User: The target is a peptidase C39-like domain-containing protein from the DPANN group.

Target sequence: MLQLNEIKKIAYSARKKFETDKIPINKLKKLYLAYNKMPNIKKFLLQAKKLFPKLNCGLATVYLKYMLGSGKIVNGKYKNNNHTFLLLANKQNKLIIDITADQYEGPKVYVGRIKKPWSLL

Starting nanobody, numbered sequentially along the chain: QVQLQESGGGLEQPGGSLRLSCATSGVDFVVRGMGWYRQAPGKQRELVATFDGILEIKYADFVEGRFTISRDNAKNTVYLQMNGLRPEDTAVYYCHANVLDLELAEPEDYWGQGTQVTVSS

This is the structural model for those sequences.
């Protein structure tokens, strides 16, 4: 069972791994292709690496899901921009995790209830 | 390196109670899931109760409200309170943990050695 502080530890670890380029490219390739078809995956991954956090919301979210072992990938919005983040929900709790909102001047890591400027649509 | 330390099994009469406990210890990991499985002679190991995914508890149907899983977050310990014991509950009970090494980002399953629960007929 994951508590809020454990979810935050995972989110900060994932963010740091992206910032320091510590994730093997073949792992990212495998995780991302299971989520979204990409004909030129290696070119996309190289561009995403250079532009982090830009271009990384989908990639970071699939990696978060892998590390957490659960969650739903949401193609929603942040400040009226299309933006992908992770939703963790059960009958009593609903949390989102986002480690790339700083591309839109948001936080580098957010774990919490959904609130503006995040939206599911 | 993760270690599981479990205790609390024993012999009981029908209708009696037992409390199993299982603690995790180690460094640089997050416990993603933890719970209890059981295996009776000649049967496959089966789920009893688990903290599964994010803030979720699952019970096997045969539990029928008789068992309660709980967690002491300060001690990284999970308990199984077993009430209304029946001869059919006789089995070896195994603690299970799914653990994420934050540095390697590799999830791994750990099992205890098991503790015998015997309910006289």
């Amino acid at each position: 069972m994951l508590q809020l502080n454990e979810i935050k530890k995972i989110a900060y670890s994932a963010r740091k791994k992206f910032e320091t380029d510590k994730i093997p490219i073949n792992k990212l390739k495998k995780l991302y292709l299971a989520y979204n078809k990409m004909p030129n995956i290696k070119k996309f991954l190289l561009q995403a690496k250079k532009l982090f956090p830009k271009l990384n919301c989908g990639l970071a979210t699939v990696y978060l899901k892998y590390m957490l072992g659960s969650g739903k990938i949401v193609n929603g919005k942040y400040k009226n921009n299309n933006h992908t983040f992770l939703l963790l929900a059960n009958k009593q709790n609903k949390l989102i995790i986002d480690i790339t909102a700083d591309q839109y001047e948001g936080p580098k890591v957010y774990v919490g209830r959904i609130k503006k400027p995040w939206s599911l649509l | 390196q993760v270690q599981l330390q479990e205790s609390g099994g024993g012999l009981e009469q029908p209708g009696g109670s037992l409390r199993l406990s299982c603690a995790t210890s180690g460094v640089d990991f997050v416990v993603r899931g933890m719970g209890w499985y059981r295996q009776a002679p000649g049967k496959q190991r089966e789920l009893v109760a688990t903290f599964d995914g994010i803030l979720e508890i699952k019970y096997a149907d045969f539990v029928e409200g008789r068992f309660t899983i709980s967690r002491d977050n300060a001690k990284n310990t999970v308990y199984l309170q077993m009430n209304g014991l029946r001869p059919e509950d006789t089995a070896v009970y195994y603690c299970h943990a799914n653990v994420l090494d934050l540095e390697l980002a590799e999830p791994e399953d750990y099992w205890g050695q098991g503790t015998q629960v015997t309910v006289s007929s």

Model: All structures and changes in binding discussed here are computed, not measured.

User: What do R32F, L55V, L100Y and P107F do together?

Model: Binder Arg32 hydrogen-bonds to the backbone of target Tyr66 and Met67. Leu55 contacts target Asn90 and Asn93, Leu100 target Ile10 and Met67, and Pro107 target Tyr66. Predicted affinity decreases sharply, with no reliable pose. Phenylalanine cannot supply arginine's hydrogen bonds, but any of the four could be responsible.

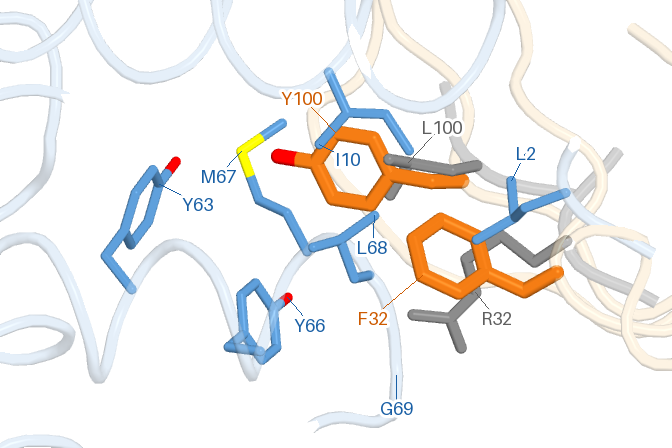
R32F and L100Y near target Tyr66 and Met67, overlaid on the earlier pose, with old side chains gray, new ones orange and target residues blue. In every panel, a dashed line is a polar contact in that particular model; the text counts only contacts that most of the models share.

User: And E56P with A105T?

Model: Binder Glu56 grazes target Asn90, while Ala105's backbone bonds to target Tyr66. There is a large decrease in predicted affinity, and placement is uncertain. Proline may distort CDR2, or branched threonine may crowd CDR3.

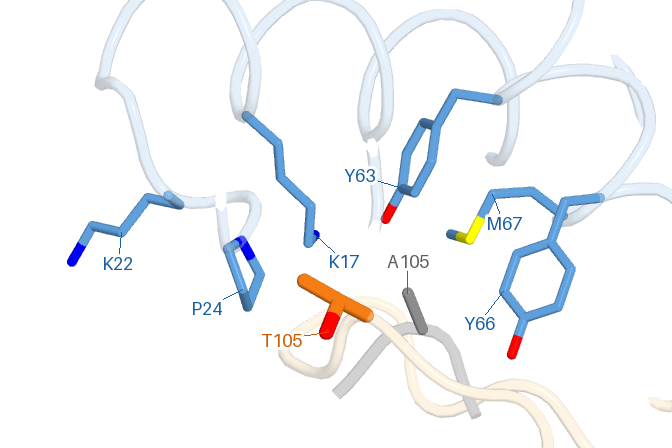
A105T near target Tyr63, Tyr66 and Met67.

User: What about G53L and L104T?

Model: Binder Gly53 only brushes target Met1 and Leu2, and Leu104 target Lys27. Predicted affinity increases, making this variant the reference. Leu53 packs against target Gln3, Ile7 and Leu68 and forms a backbone hydrogen bond with Gln3, while Thr104 stays peripheral. Filling that partly hydrophobic space probably helps, though neither substitution is tested alone.

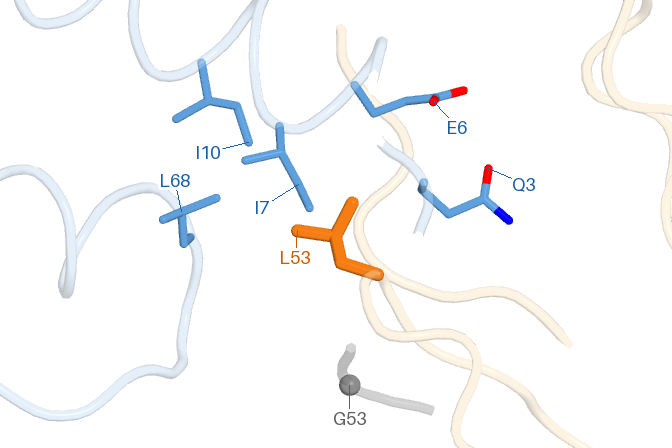
G53L beside target Gln3, Ile7 and Leu68, with the old binder overlaid on the new pose.

User: How do D52L, L100F, T104D and A105S fare?

Model: Binder Asp52 and Thr104 skim target Gln3 and Lys27, respectively. Leu100 and Ala105 both rest on target Met67. Predicted affinity decreases steeply, and no dependable pose remains to show why.

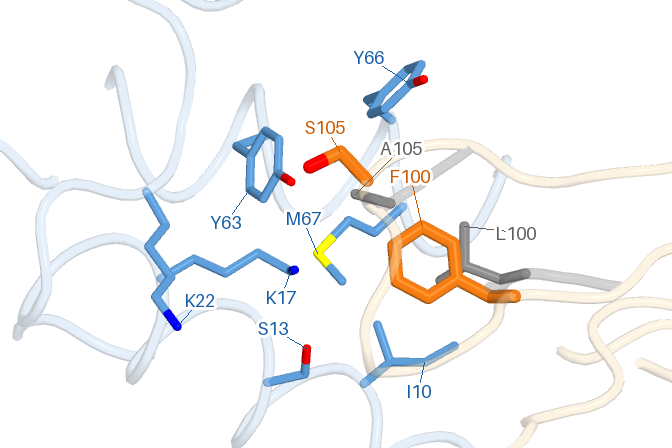
A105S and L100F near target Ile10, Tyr63 and Met67.

User: What if we make I54Y and P107Y?

Model: Binder Ile54 nestles against target Leu2 and Leu88, and Pro107 now only grazes target Tyr66. The pair greatly decreases predicted affinity and leaves the pose unresolved. Tyrosine may be too bulky at 54, or CDR3 may need proline's rigidity.

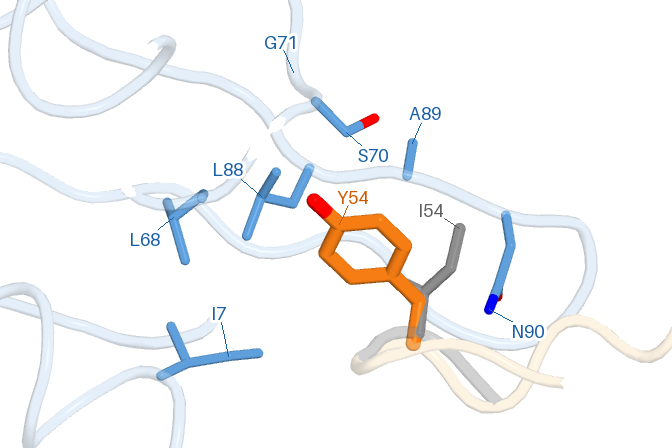
I54Y near target Leu88, Ala89 and Asn90.

User: And L55G alone?

Model: Binder Leu55 lies against target Met1, Leu2 and Gln3. Predicted affinity increases, and this becomes the reference. Gly55 makes little contact, but neighbouring Ile54 gains packing with target Ala89 and a backbone bond to Asn93. Glycine's flexibility plausibly lets CDR2 settle better.

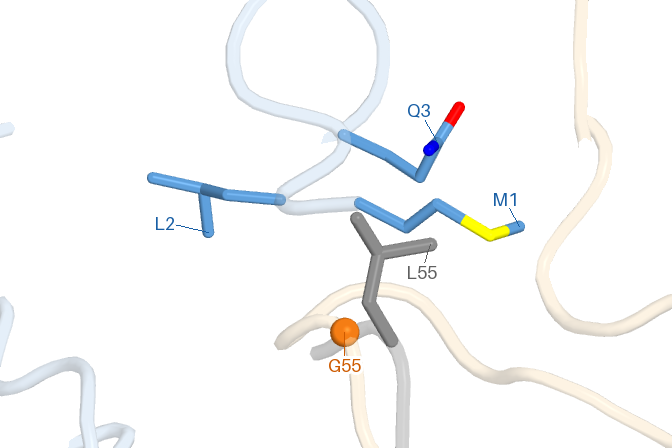
L55G beside target Met1, Leu2 and Gln3.

User: What does A105F do?

Model: Binder Ala105 touches target Met67 and bonds through its backbone to Tyr66. Predicted affinity decreases sharply. The ring reaches target Ser13, Lys17, Tyr63 and Met67, but the Tyr66 bond disappears, as does binder Leu102's backbone bond to target Lys17. Bulk here seems to displace the loop.

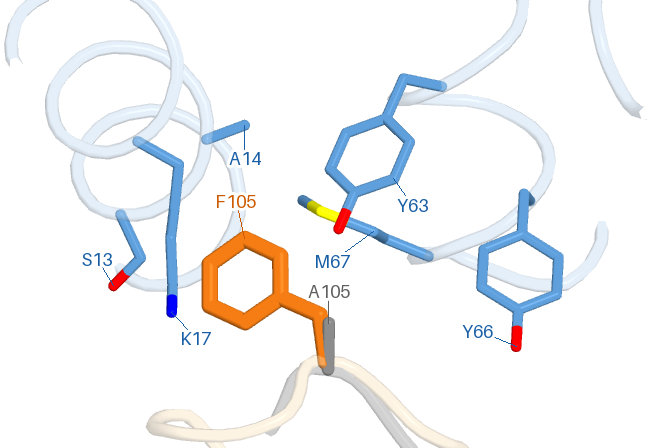
A105F among target Ser13, Lys17, Tyr63 and Met67.

User: How about R32L, I54L, L102N and A105L?

Model: Binder Arg32 and Ala105 engage target Tyr66 and Met67, Ile54 the stretch around target Leu88, and Leu102 target Lys17. The decrease in predicted affinity is large. The pose shifts: Leu32 and Leu105 lack their predecessors' hydrogen bonds, Asn102 has no stable contact, and binder Val30 leaves target Glu6, Lys9 and Ile10. Losing several anchors probably explains it.

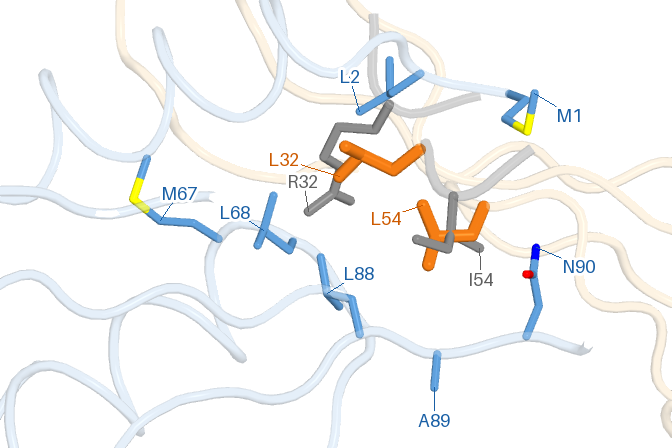
I54L and R32L near target Leu88, Asn90 and Leu68.

User: What about L53G, G55L, V99I and A105S?

Model: Binder Leu53 holds target Gln3 and Ile7, Gly55 skims the target's N-terminus, Val99 has no lasting contact, and Ala105 meets target Tyr66 and Met67. Predicted affinity decreases greatly. Ser105 adds a hydrogen bond to target Tyr63, but CDR2 loses its bonds to target Gln3, Asn90 and Asn93. Undoing both earlier CDR2 changes is the likely cost.

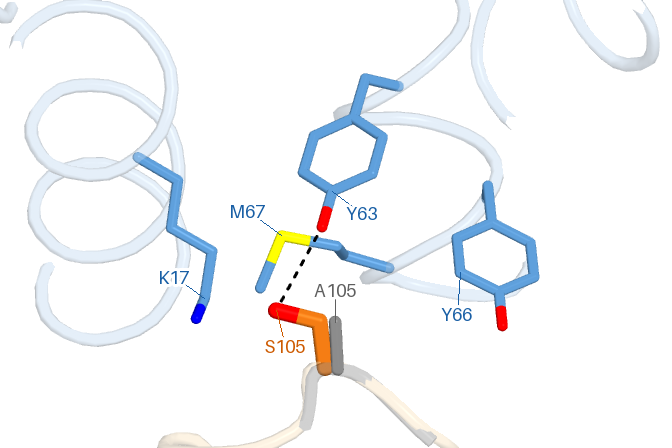
A105S beside target Lys17, Tyr63 and Tyr66.

User: And D52Y with L100Y?

Model: Binder Asp52 brushes target Met1 and Gln3, while Leu100 packs against target Ile10 and Met67. Predicted affinity shows a steep decrease. Tyr52 finds no steady partner, and Tyr100 bonds to target Tyr63 but leaves Ile10. CDR2 also loses some packing, so the new bond apparently cannot offset a poorer fit.

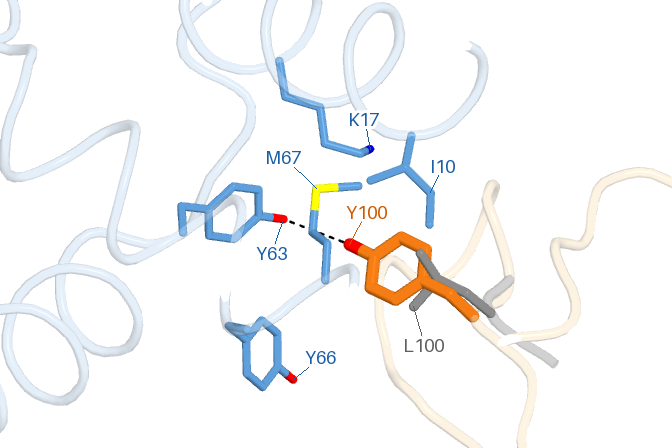
L100Y near target Ile10, Tyr63 and Met67.

User: What happens with D52S and E56D?

Model: Binder Asp52 has those same light contacts, and Glu56 hydrogen-bonds to target Asn90. Predicted affinity is essentially unchanged, so the reference stays. Ser52 remains marginal and Asp56 keeps the bond, suggesting that a shorter acid suffices.

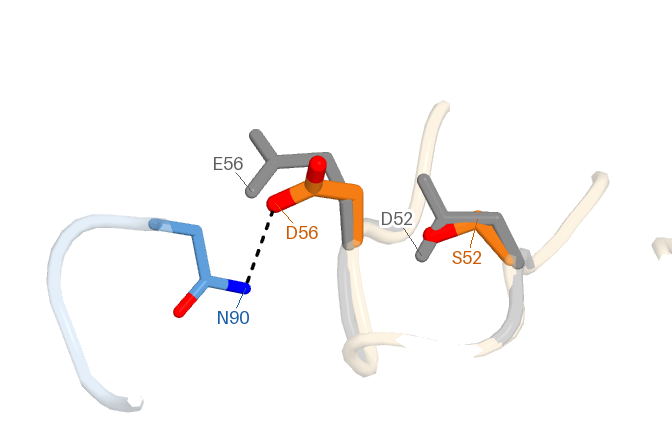
E56D and D52S, with target Asn90.

User: How do V30L and L53P do?

Model: Binder Val30 sits against target Glu6, Lys9 and Ile10, and Leu53 against target Gln3 and Ile7. Together they decrease predicted affinity sharply. Leu30 loses target Lys9, while Pro53 bonds to target Leu2 instead of Gln3 and packs against Gly69 and Ser70. Proline lacks a backbone NH and may force CDR2 out of register.

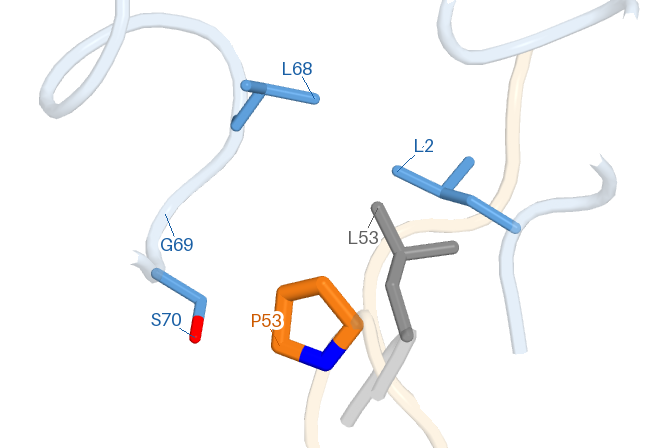
L53P near target Leu2, Gly69 and Ser70, with the old binder overlaid on the new pose.

User: What about I54L by itself?

Model: Binder Ile54 contacts target Leu88, Ala89, Asn90, Asn93 and Leu95. Predicted affinity holds about level, and the reference is retained. Leu54 keeps the first three contacts and a backbone bond to target Asn93, so either isomer seems to fit.

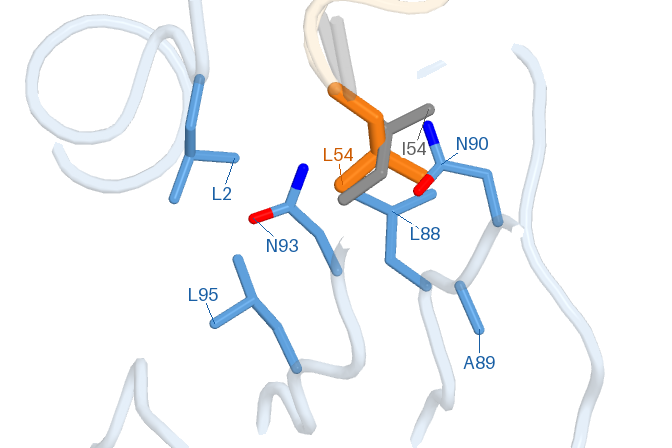
I54L beside target Leu88, Ala89 and Asn90.

User: And R32Y, G55M, L102H and E106L?

Model: Binder Arg32 bonds to the target backbone, Gly55 makes only glancing contacts, and Leu102 bonds to target Lys17. Glu106 forms a salt bridge with target Lys27 and a hydrogen bond with Tyr66. Predicted affinity decreases greatly, without a trustworthy pose. Removing two charged anchors is a plausible cause.

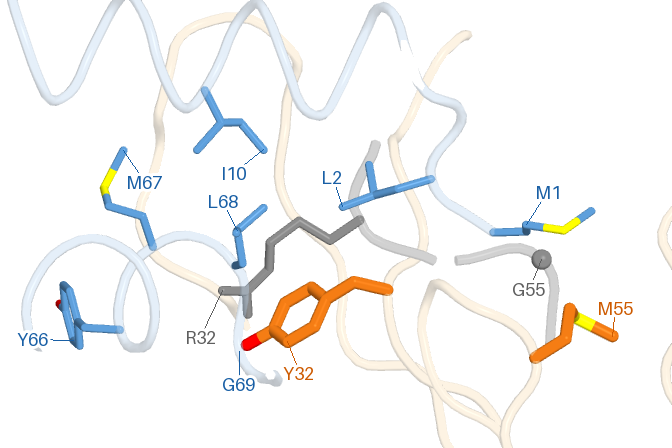
R32Y and G55M near target Tyr66, Met67 and Leu2.

User: What do D52W, L53Q, L102F and A105V give?

Model: Binder Asp52 grazes target Gln3, which Leu53 holds firmly. Leu102 and Ala105 make backbone bonds to target Lys17 and Tyr66, respectively. A large decrease in predicted affinity follows. The pose is too uncertain to explain it, though added bulk could crowd both loops.

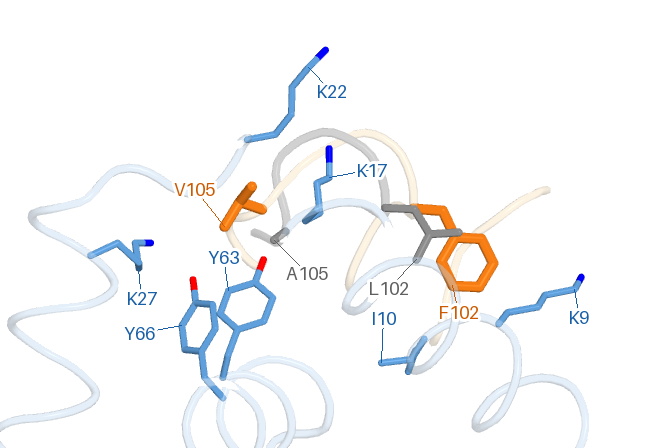
A105V and L102F near target Ile10, Lys17 and Tyr66.

User: How about D28N, F29T, I54L and A105G?

Model: Binder Asp28 and Phe29 have no stable contacts, Ile54 lies by target Leu88, and Ala105 meets target Tyr66 and Met67. Predicted affinity increases, and all four carry into the new reference. Asn28 stays free, Thr29 brushes target Glu6, Leu54 keeps target Leu88, and Gly105 touches only lightly. Binder Leu102 gains packing with target Ser13, and Glu106 with target Tyr66. Glycine may let CDR3 sit closer, but only I54L has been isolated, and it makes little difference alone.

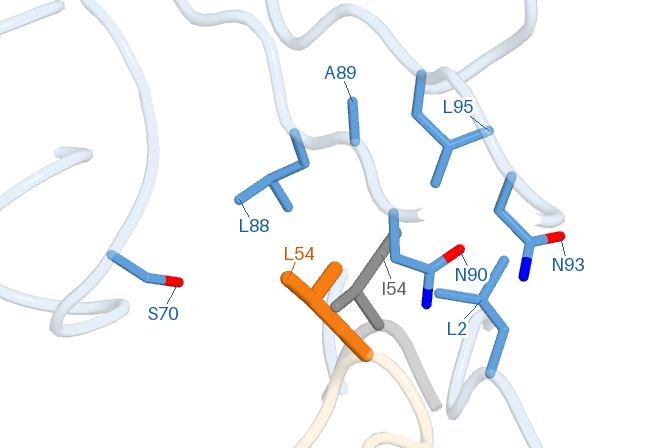
I54L near target Leu88 and Asn90.

User: What does L53N do?

Model: Binder Leu53 packs against target Gln3 and pairs with its backbone. Predicted affinity decreases. Asn53 bonds to target Leu2, Leu68 and Ser70 instead, and binder Asn73 loses its bond to target Gln3. The polar side chain seems to draw the loop away from a better arrangement.

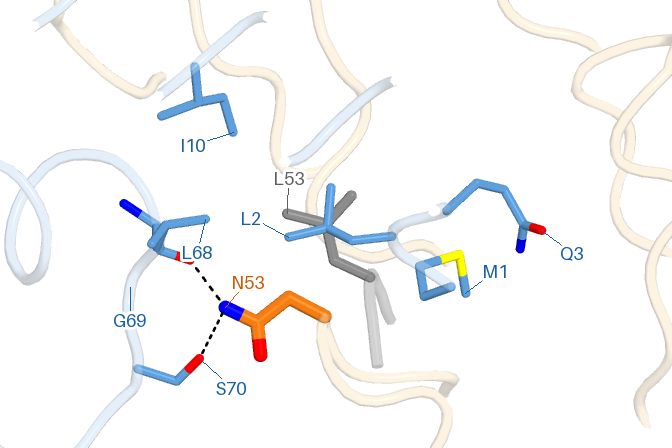
L53N near target Leu2, Leu68 and Ser70.

User: Which design comes out best, and what does this target want?

Model: The best carries D28N, F29T, G53L, I54L, L55G, L104T and A105G. Its predicted affinity is far above the start's, with a confidently modelled interface.

Final sequence: QVQLQESGGGLEQPGGSLRLSCATSGVNTVVRGMGWYRQAPGKQRELVATFDLLGEIKYADFVEGRFTISRDNAKNTVYLQMNGLRPEDTAVYYCHANVLDLETGEPEDYWGQGTQVTVSS

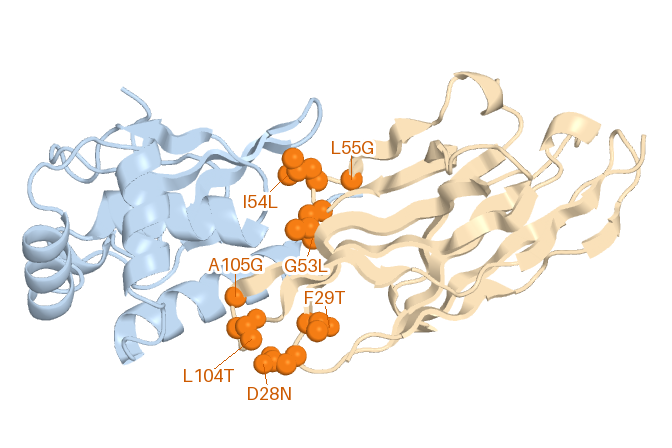
The final complex, with target pale blue, binder pale orange and side chains that differ from the start as orange spheres.

In CDR1, the predictions favor keeping Val30 against target Glu6, Lys9 and Ile10, and Arg32 bonding to the backbone of target Tyr66 and Met67. In CDR2, they favor leucine at 53 against target Gln3, leucine or isoleucine at 54 against target Leu88, glycine at 55, and an acid at 56 beside target Asn90.

In CDR3, they favor Leu100 on target Ile10 and Met67, the backbone of 102 and 103 bonding to target Lys17, and glycine or alanine at 105. Glu106 pairs with target Lys27, and Pro107 rests on target Tyr66.

They disfavor bulk at binder position 105 and asparagine at 53. On weaker evidence from combined substitutions, they also disfavor proline at 53, aromatics at 52, 54 or 100, and removing the charges at 32 and 106.